# Fitting a helical minibinder to CbiX

How can one small protein cover oily side chains while also satisfying the polar groups beside them? This site on CbiX, a cobalamin biosynthesis protein from Clostridiaceae, mixes hydrophobic surface with charges, histidines and exposed loop backbone.

Target: MKTGLFVLGHGSQAQEADEIFSNIVEMVMNITDFEVVGLGSLQISKPSFEEGIEDLIRRGAEHIVIVPMFIFEGNHVKYDIPEALEKIRADYPTVKFTMGKHIGADSRIASIIEERAKQALEV

Starting binder, 68 residues: SQMSESEREANMLLKYLMYDIVEEMADYGLDPEKVEELLEMVKNAEPQEYGALFMMLMKMAKEVMAAQ

Structure prediction before any mutation:
């Protein structure tokens, strides 16, 4: 069963946000054991969630794990993403979809913040 | 001081997360002109400002989301 990792972003009006998102996904590609990696955005940015999933399926993914790249467990994580996934499942009934946990607040993020605070101090 | 590969990657992640925080506030109804202002602040921030800016945006987002 060919595995795909799909990184789902919010989407942003800021073009730089899209560029950084793509760069982060490239870093994931360099370390992951998943056979194919894709990305998409819930709103605003391209590819959309549906477009990005379709691309992974065209690349032969039979089991897709979705990881939302969101800090907050807000309305998107709680409601919108699960709802969008149910529509995608209906369109691709032979593909297995697994929802991963959103990234959330993580001690690695806290470490980065502390490191930046230390760098602001004179040496 | 030269920035290591790990530091550049951490800077990218922090900056992306700040953009995400602003977009979450927009979803919760923050005024569009304020959203544009905050996005511009994130765009123009220097790495040494990221910690303070991140904490400010987190505080604002919690307030915006709590006002529901």
């Amino acid at each position: 069963m060919k595995t795909g990792l799909f990184v789902l972003g919010h989407g942003s009006q800021a073009q730089e946000a899209d560029e950084i998102f793509s760069n982060i996904v490239e870093m994931v590609m360099n370390i992951t054991d998943f056979e194919v990696v894709g990305l998409g955005s819930l709103q605003i940015s391209k590819p959309s969630f549906e477009e990005g999933i379709e691309d992974l399926i065209r690349r032969g993914a039979e089991h897709i794990v979705i990881v939302p790249m969101f800090i907050f467990e807000g309305n998107h994580v709680k409601y919108d993403i699960p709802e969008a996934l149910e529509k995608i499942r209906a369109d691709y009934p032979t593909v297995k979809f697994t929802m991963g946990k959103h990234i959330g607040a993580d001690s690695r993020i806290a470490s980065i913040i502390e490191e930046r605070a230390k760098q602001a101090l004179e040496v | 001081s030269q920035m290591s590969e790990s530091e550049r990657e951490a800077n990218m992640l922090l900056k992306y997360l700040m953009y995400d925080i602003v977009e979450e506030m927009a979803d919760y109804g923050l005024d569009p002109e304020k959203v544009e202002e905050l996005l511009e602040m994130v765009k123009n921030a220097e790495p040494q400002e990221y910690g303070a800016l991140f904490m400010m945006l987190m505080k604002m987002a919690k307030e915006v989301m709590a006002a529901q």

Every structure and outcome here comes from a computer prediction, with nothing measured in the laboratory. Each variant is compared with the template, the best design so far. Mutated residues belong to the binder, and the residues they touch belong to the target.

## N11Y and E24K

N11 hydrogen-bonds to R116, and E24 rests against F72. What do a bulky ring and a reversed charge do here?

The variant ranks far lower, and the model cannot place it reliably, so no contacts show which mutation is responsible.

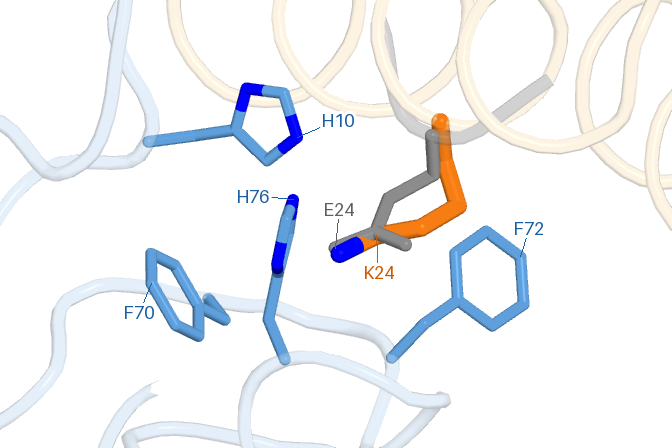
E24K beside target H10, F70, F72 and H76, with the old side chain gray, the new one orange and target residues blue. Throughout, dashed lines are the polar contacts of just the one model drawn; the text follows the consensus of the predictions, so the two can differ.

## Y16Q, Y19H and E24Y

Y16 nestles among I20, F21, I24 and M69. Y19 covers A14, E16 and A17, and E24 meets F72. Can glutamine, histidine and tyrosine take over?

Predicted binding is far weaker, with no dependable bound structure. Polar glutamine in a greasy pocket is one plausible cause.

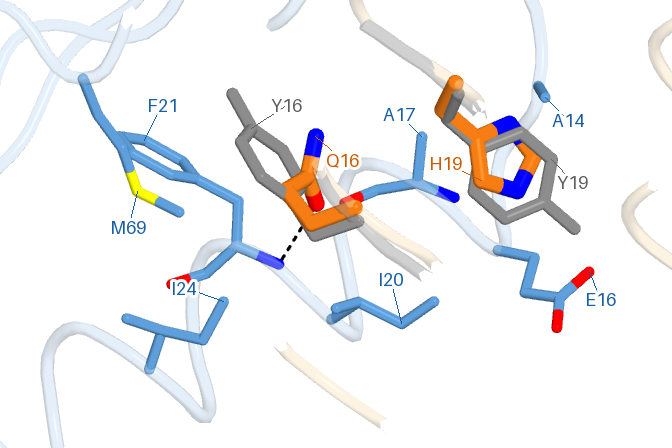
Y16Q and Y19H with target E16, I20, F21 and M69.

## E9R, Y16F, E23D and L39F

E9 touches M27, Y16 fills its pocket, E23 hydrogen-bonds to S12 and the Q13 backbone, and L39 meets Q13. How do these replacements fare?

The variant ranks lower. R9 and F16 keep their partners and F39 shifts to A14, but D23 loses the backbone bond, probably because aspartate is shorter.

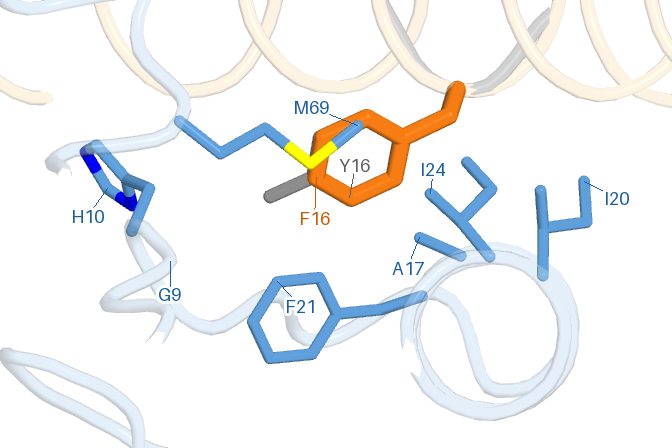
Y16F among target I20, F21, I24 and M69.

## Y16L and F54Y

Y16 occupies the hydrophobic pocket, while F54, on helix 3, contacts I71 and I113. What if one loses its ring and the other gains a hydroxyl?

Predicted binding is about the same. L16 keeps the pocket contacts and adds A17, binder L13 reaches target I24, and Y54 leaves I71. The pocket seems to accept an aliphatic occupant too.

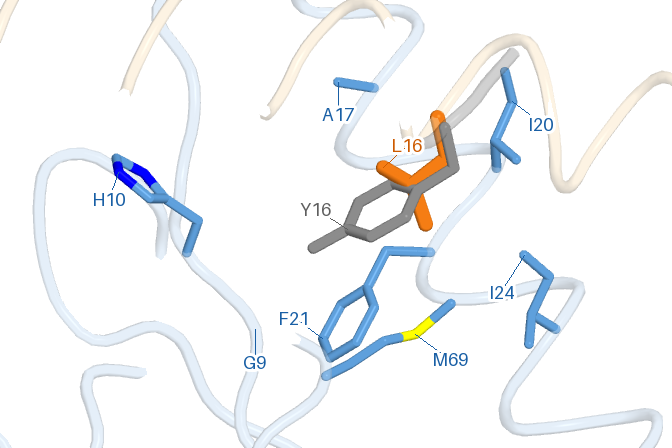
Y16L among target A17, I20, F21, I24 and M69.

## K15R, Y16F, L17F and Y19F

K15 forms a salt bridge with E16, and Y19 hydrogen-bonds to it. Y16 sits in its pocket, and L17 touches I71 and I109. Do arginine and three phenylalanines suit this face?

They are predicted to destabilize the complex. F16 keeps its contacts and F17 spreads to M69, F70 and I103, but both polar links to target E16 vanish. Extra packing apparently fails to compensate.

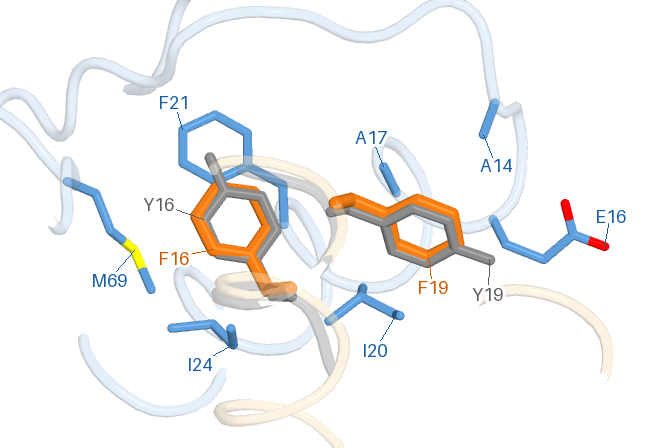
Y16F and Y19F with target E16, I20, F21 and M69.

## E23L and E24F

E23 bonds to S12 and Q13, and E24 lies against F72. Can hydrophobic residues replace these acids?

By the model, this variant is less likely to bind. F24 still meets F72 and L23 touches H10 and S12, but leucine's side chain cannot hydrogen-bond, a likely cost.

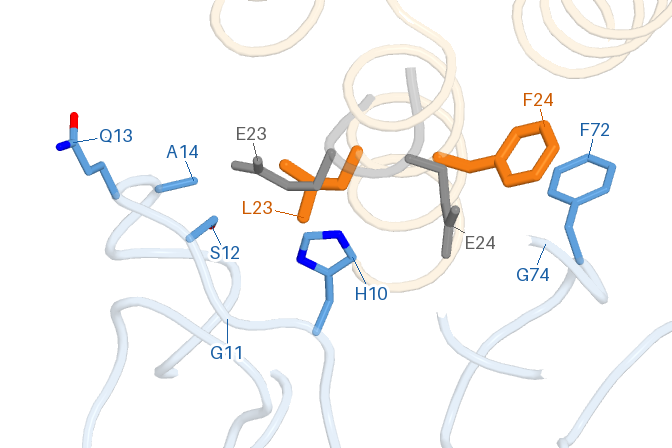
E23L and E24F with target H10, S12, Q13 and F72.

## M12R and L39F

M12 lies across N23 and M27, while L39, on helix 2, touches Q13. What comes of adding a charge and a ring?

Binding is predicted to weaken. F39 moves to A14, and R12 only grazes the target helix, which may prefer a nonpolar neighbor.

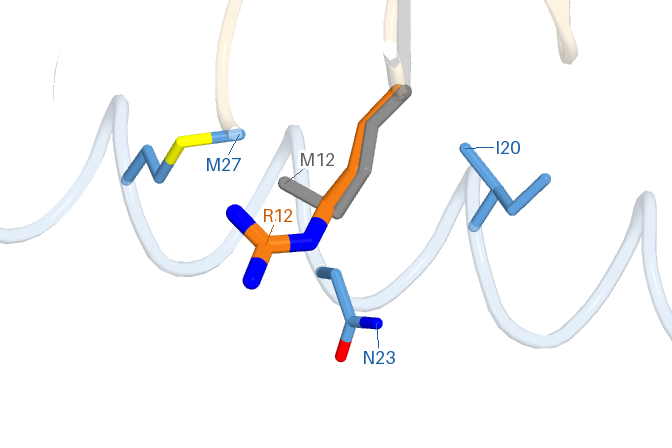
M12R beside target I20, N23 and M27.

## E7H and L17I

E7 hydrogen-bonds to Q119 but sits near the negative E115, and L17 contacts I71 and I109. What follows from removing that repulsion and reshaping the leucine?

The pair ranks lower. I17 keeps both partners, while H7 retains a backbone bond to R116 but loses Q119. That loss may outweigh the electrostatic relief.

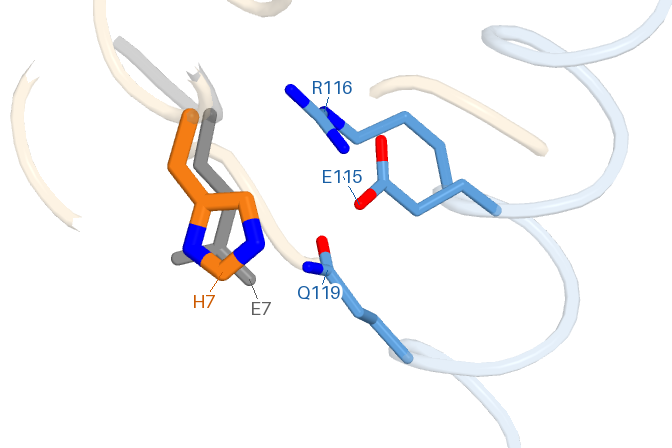
E7H near target E115, R116 and Q119.

## K15R, I21V and F54A

K15 meets E16 and I20, I21 touches F72, and F54 covers I71 and I113. How do a larger base and two smaller hydrophobic residues compare?

The model expects weaker binding. R15 keeps the salt bridge this time but leaves I20, and V21 still reaches F72. A54 hardly reaches I113, so lost packing is a reasonable suspect.

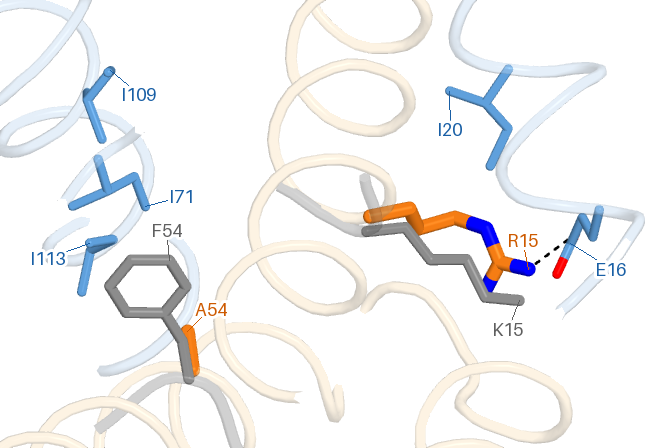
K15R and F54A with target E16, I20, I71 and I113.

## N11W and Y16H

N11 bonds to R116, and Y16 lies against I20, F21, I24 and M69. Will tryptophan and histidine serve?

The variant ranks far lower and has no reliable placement. Either change could be responsible: a large ring at 11 and a more polar residue at 16 each echo an earlier steep drop.

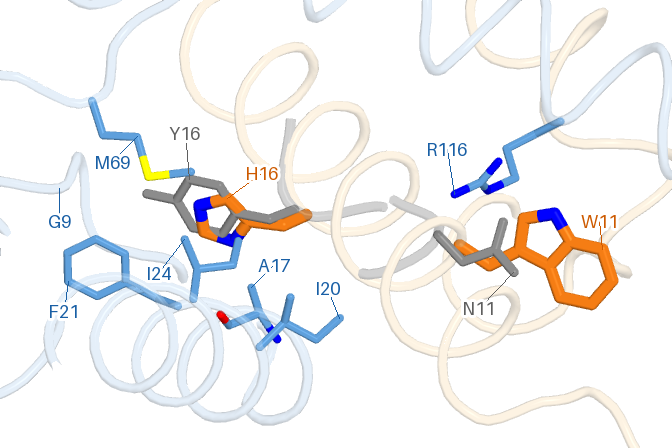
Y16H and N11W with target I20, F21, M69 and R116.

## E24L and M58F

E24 and M58 both rest on F72. Does that ring prefer leucine and phenylalanine as neighbors?

Together they are predicted to destabilize the complex. Both still touch F72, so the contacts offer no clear explanation.

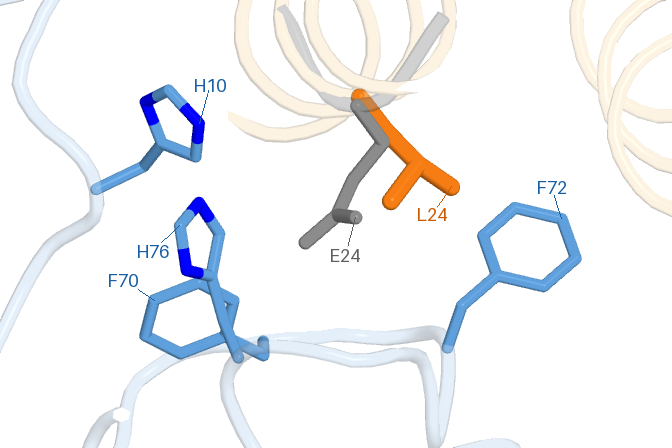
E24L beside target H10, F70, F72 and H76.

## M25A and K43G

M25 has no lasting target contact, and K43, on helix 2, only brushes E16. Does trimming them matter?

This variant ranks higher and becomes the template. Contacts at both positions are essentially unchanged, leaving the gain unexplained.

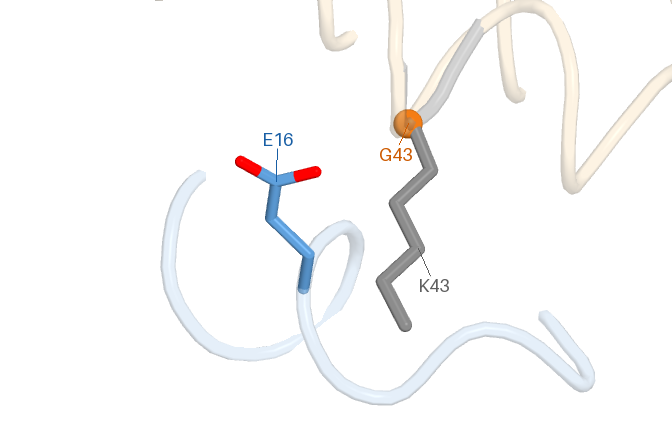
K43G near target E16.

## A10G, L13I, Y28F and G51A

A10 touches I112, and Y28 hydrogen-bonds to N75. L13 skims I24, M69 and I112, while G51 grazes I113. What do these modest changes add up to?

The variant is predicted to bind more tightly, and all four mutations carry forward. G10, I13 and F28 make only light contact, but A51 settles against R116 and A117, and binder E24 gains bonds to the backbone of target I71 and F72. Either gain could contribute, though no mutation is isolated.

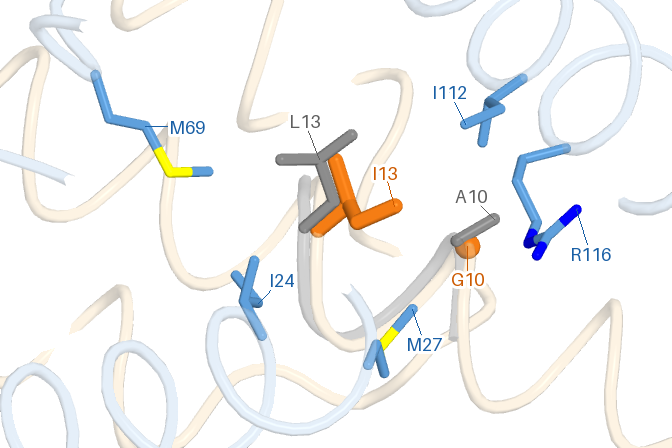
L13I and A10G with target I24, M27, I112 and R116.

## M18S and D20T

M18 has no regular target partner, whereas D20 hydrogen-bonds to the I71 backbone. Can small hydroxyl residues stand in?

The result ranks lower. S18 stays out of contact, and T20 loses the bond, suggesting that aspartate suits this loop better.

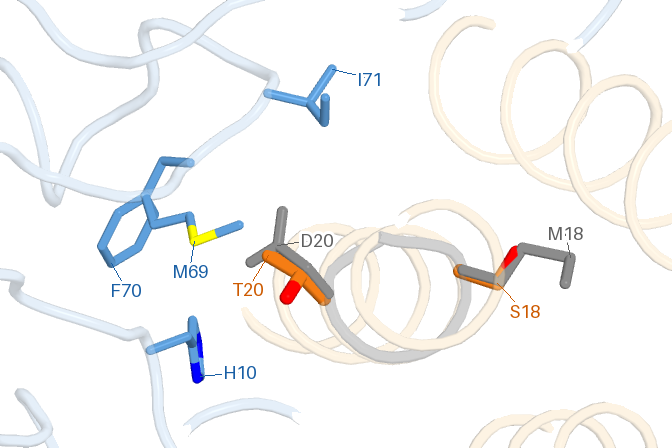
D20T and M18S with target H10, M69, F70 and I71.

## L14A, E23L and F54I

L14 covers I112 and I113, E23 bonds to S12 and Q13, and F54 touches I113. What happens with alanine, leucine and isoleucine instead?

Predicted binding is far weaker. I54 retains I113, but A14 scarcely reaches I112 and L23 forfeits the hydrogen bonds. Loosening two separate patches may explain the size of the drop.

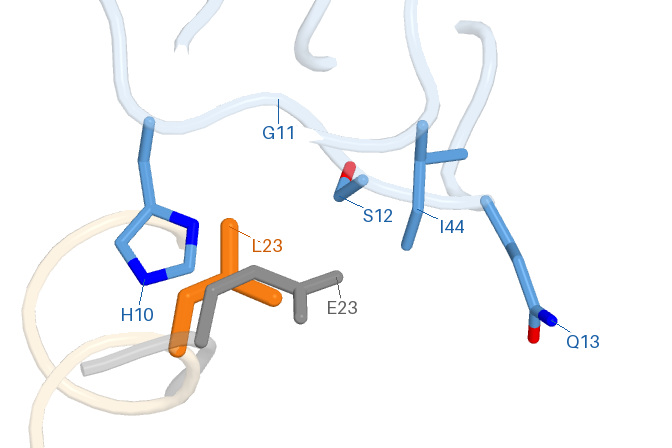
E23L beside target H10, S12 and Q13.

## E5K, M12L and M65K

E5 makes no sustained contact, M12 now touches I20 and N23, and M65 meets F72. How does the site receive two lysines and a leucine?

The changes are predicted to stabilize the complex, and all three enter the template. K5 stays free, L12 spans I20 and M27, and K65 merely brushes E73, while binder F28 gains target F72. Better hydrophobic fit is plausible, but the credit cannot be divided.

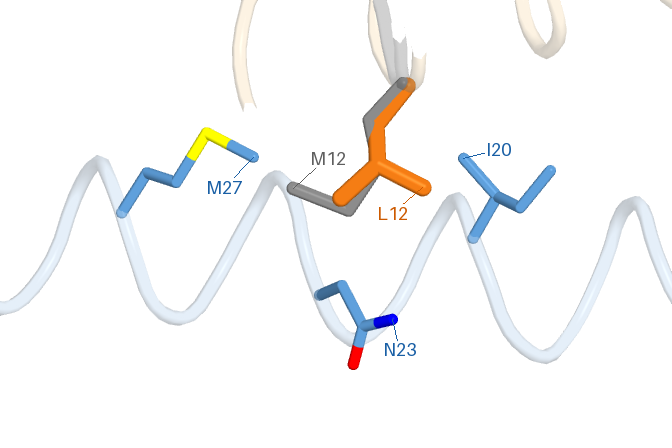
M12L beside target I20, N23 and M27.

## D20T, F28Y and Q48E

D20 bonds to the I71 backbone, F28 rests on F72, and Q48 skims A120. What if threonine, tyrosine and glutamate replace them?

The model finds binding less likely. Y28 trades F72 for the N75 backbone, and E48 stays peripheral. T20 again lacks the I71 bond, and binder E24 loses its bonds to the same loop, probably loosening the hold there.

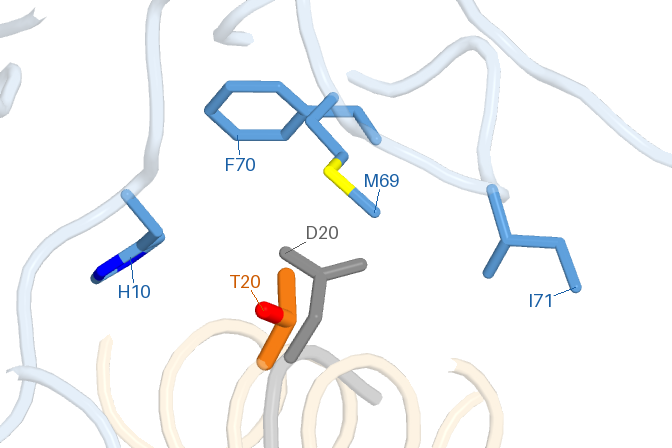
D20T beside target H10, M69, F70 and I71.

## What CbiX wants from a binder

The best design combines E5K, A10G, M12L, L13I, M25A, Y28F, K43G, G51A and M65K. It ranks far above the start, with a confidently modelled interface.

Final binder: SQMSKSEREGNLILKYLMYDIVEEAADFGLDPEKVEELLEMVGNAEPQEYAALFMMLMKMAKEVKAAQ

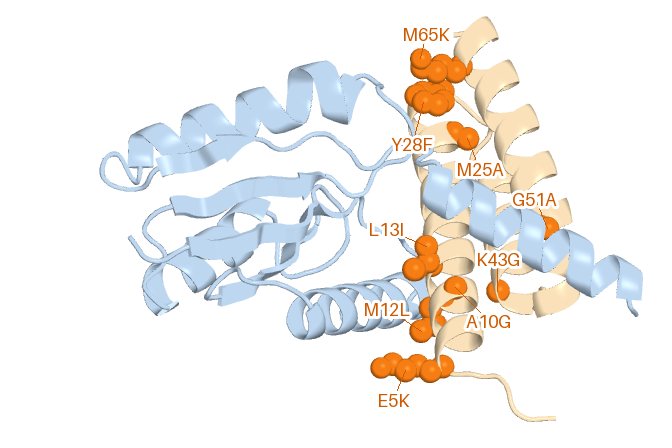
The final complex, with the target pale blue, the binder pale orange and side chains that differ from the start as orange spheres.

The predictions favor a hydrophobic stripe along binder helix 1. L12, I13 and Y16 cover the target helix around I20 and I24, with leucine apparently tolerated at 16. Binder L14, L17, I21 and F28 cover target I71, F72 and the helix bearing I112, supported from helix 3 by a small A51 and the bulkier F54 and M58.

Around that stripe, they favor polar side chains with suitable reach: binder E7 and N11 for target Q119 and R116, binder K15 and Y19 for target E16, and the acids D20, E23 and E24 for the target's loops.

Although the mutations come in groups, the rankings argue against glutamine or histidine at 16, large rings at 11, arginine at 12 or 15, alanine at 14 or 54, and trading the loop-binding acids for oily surface.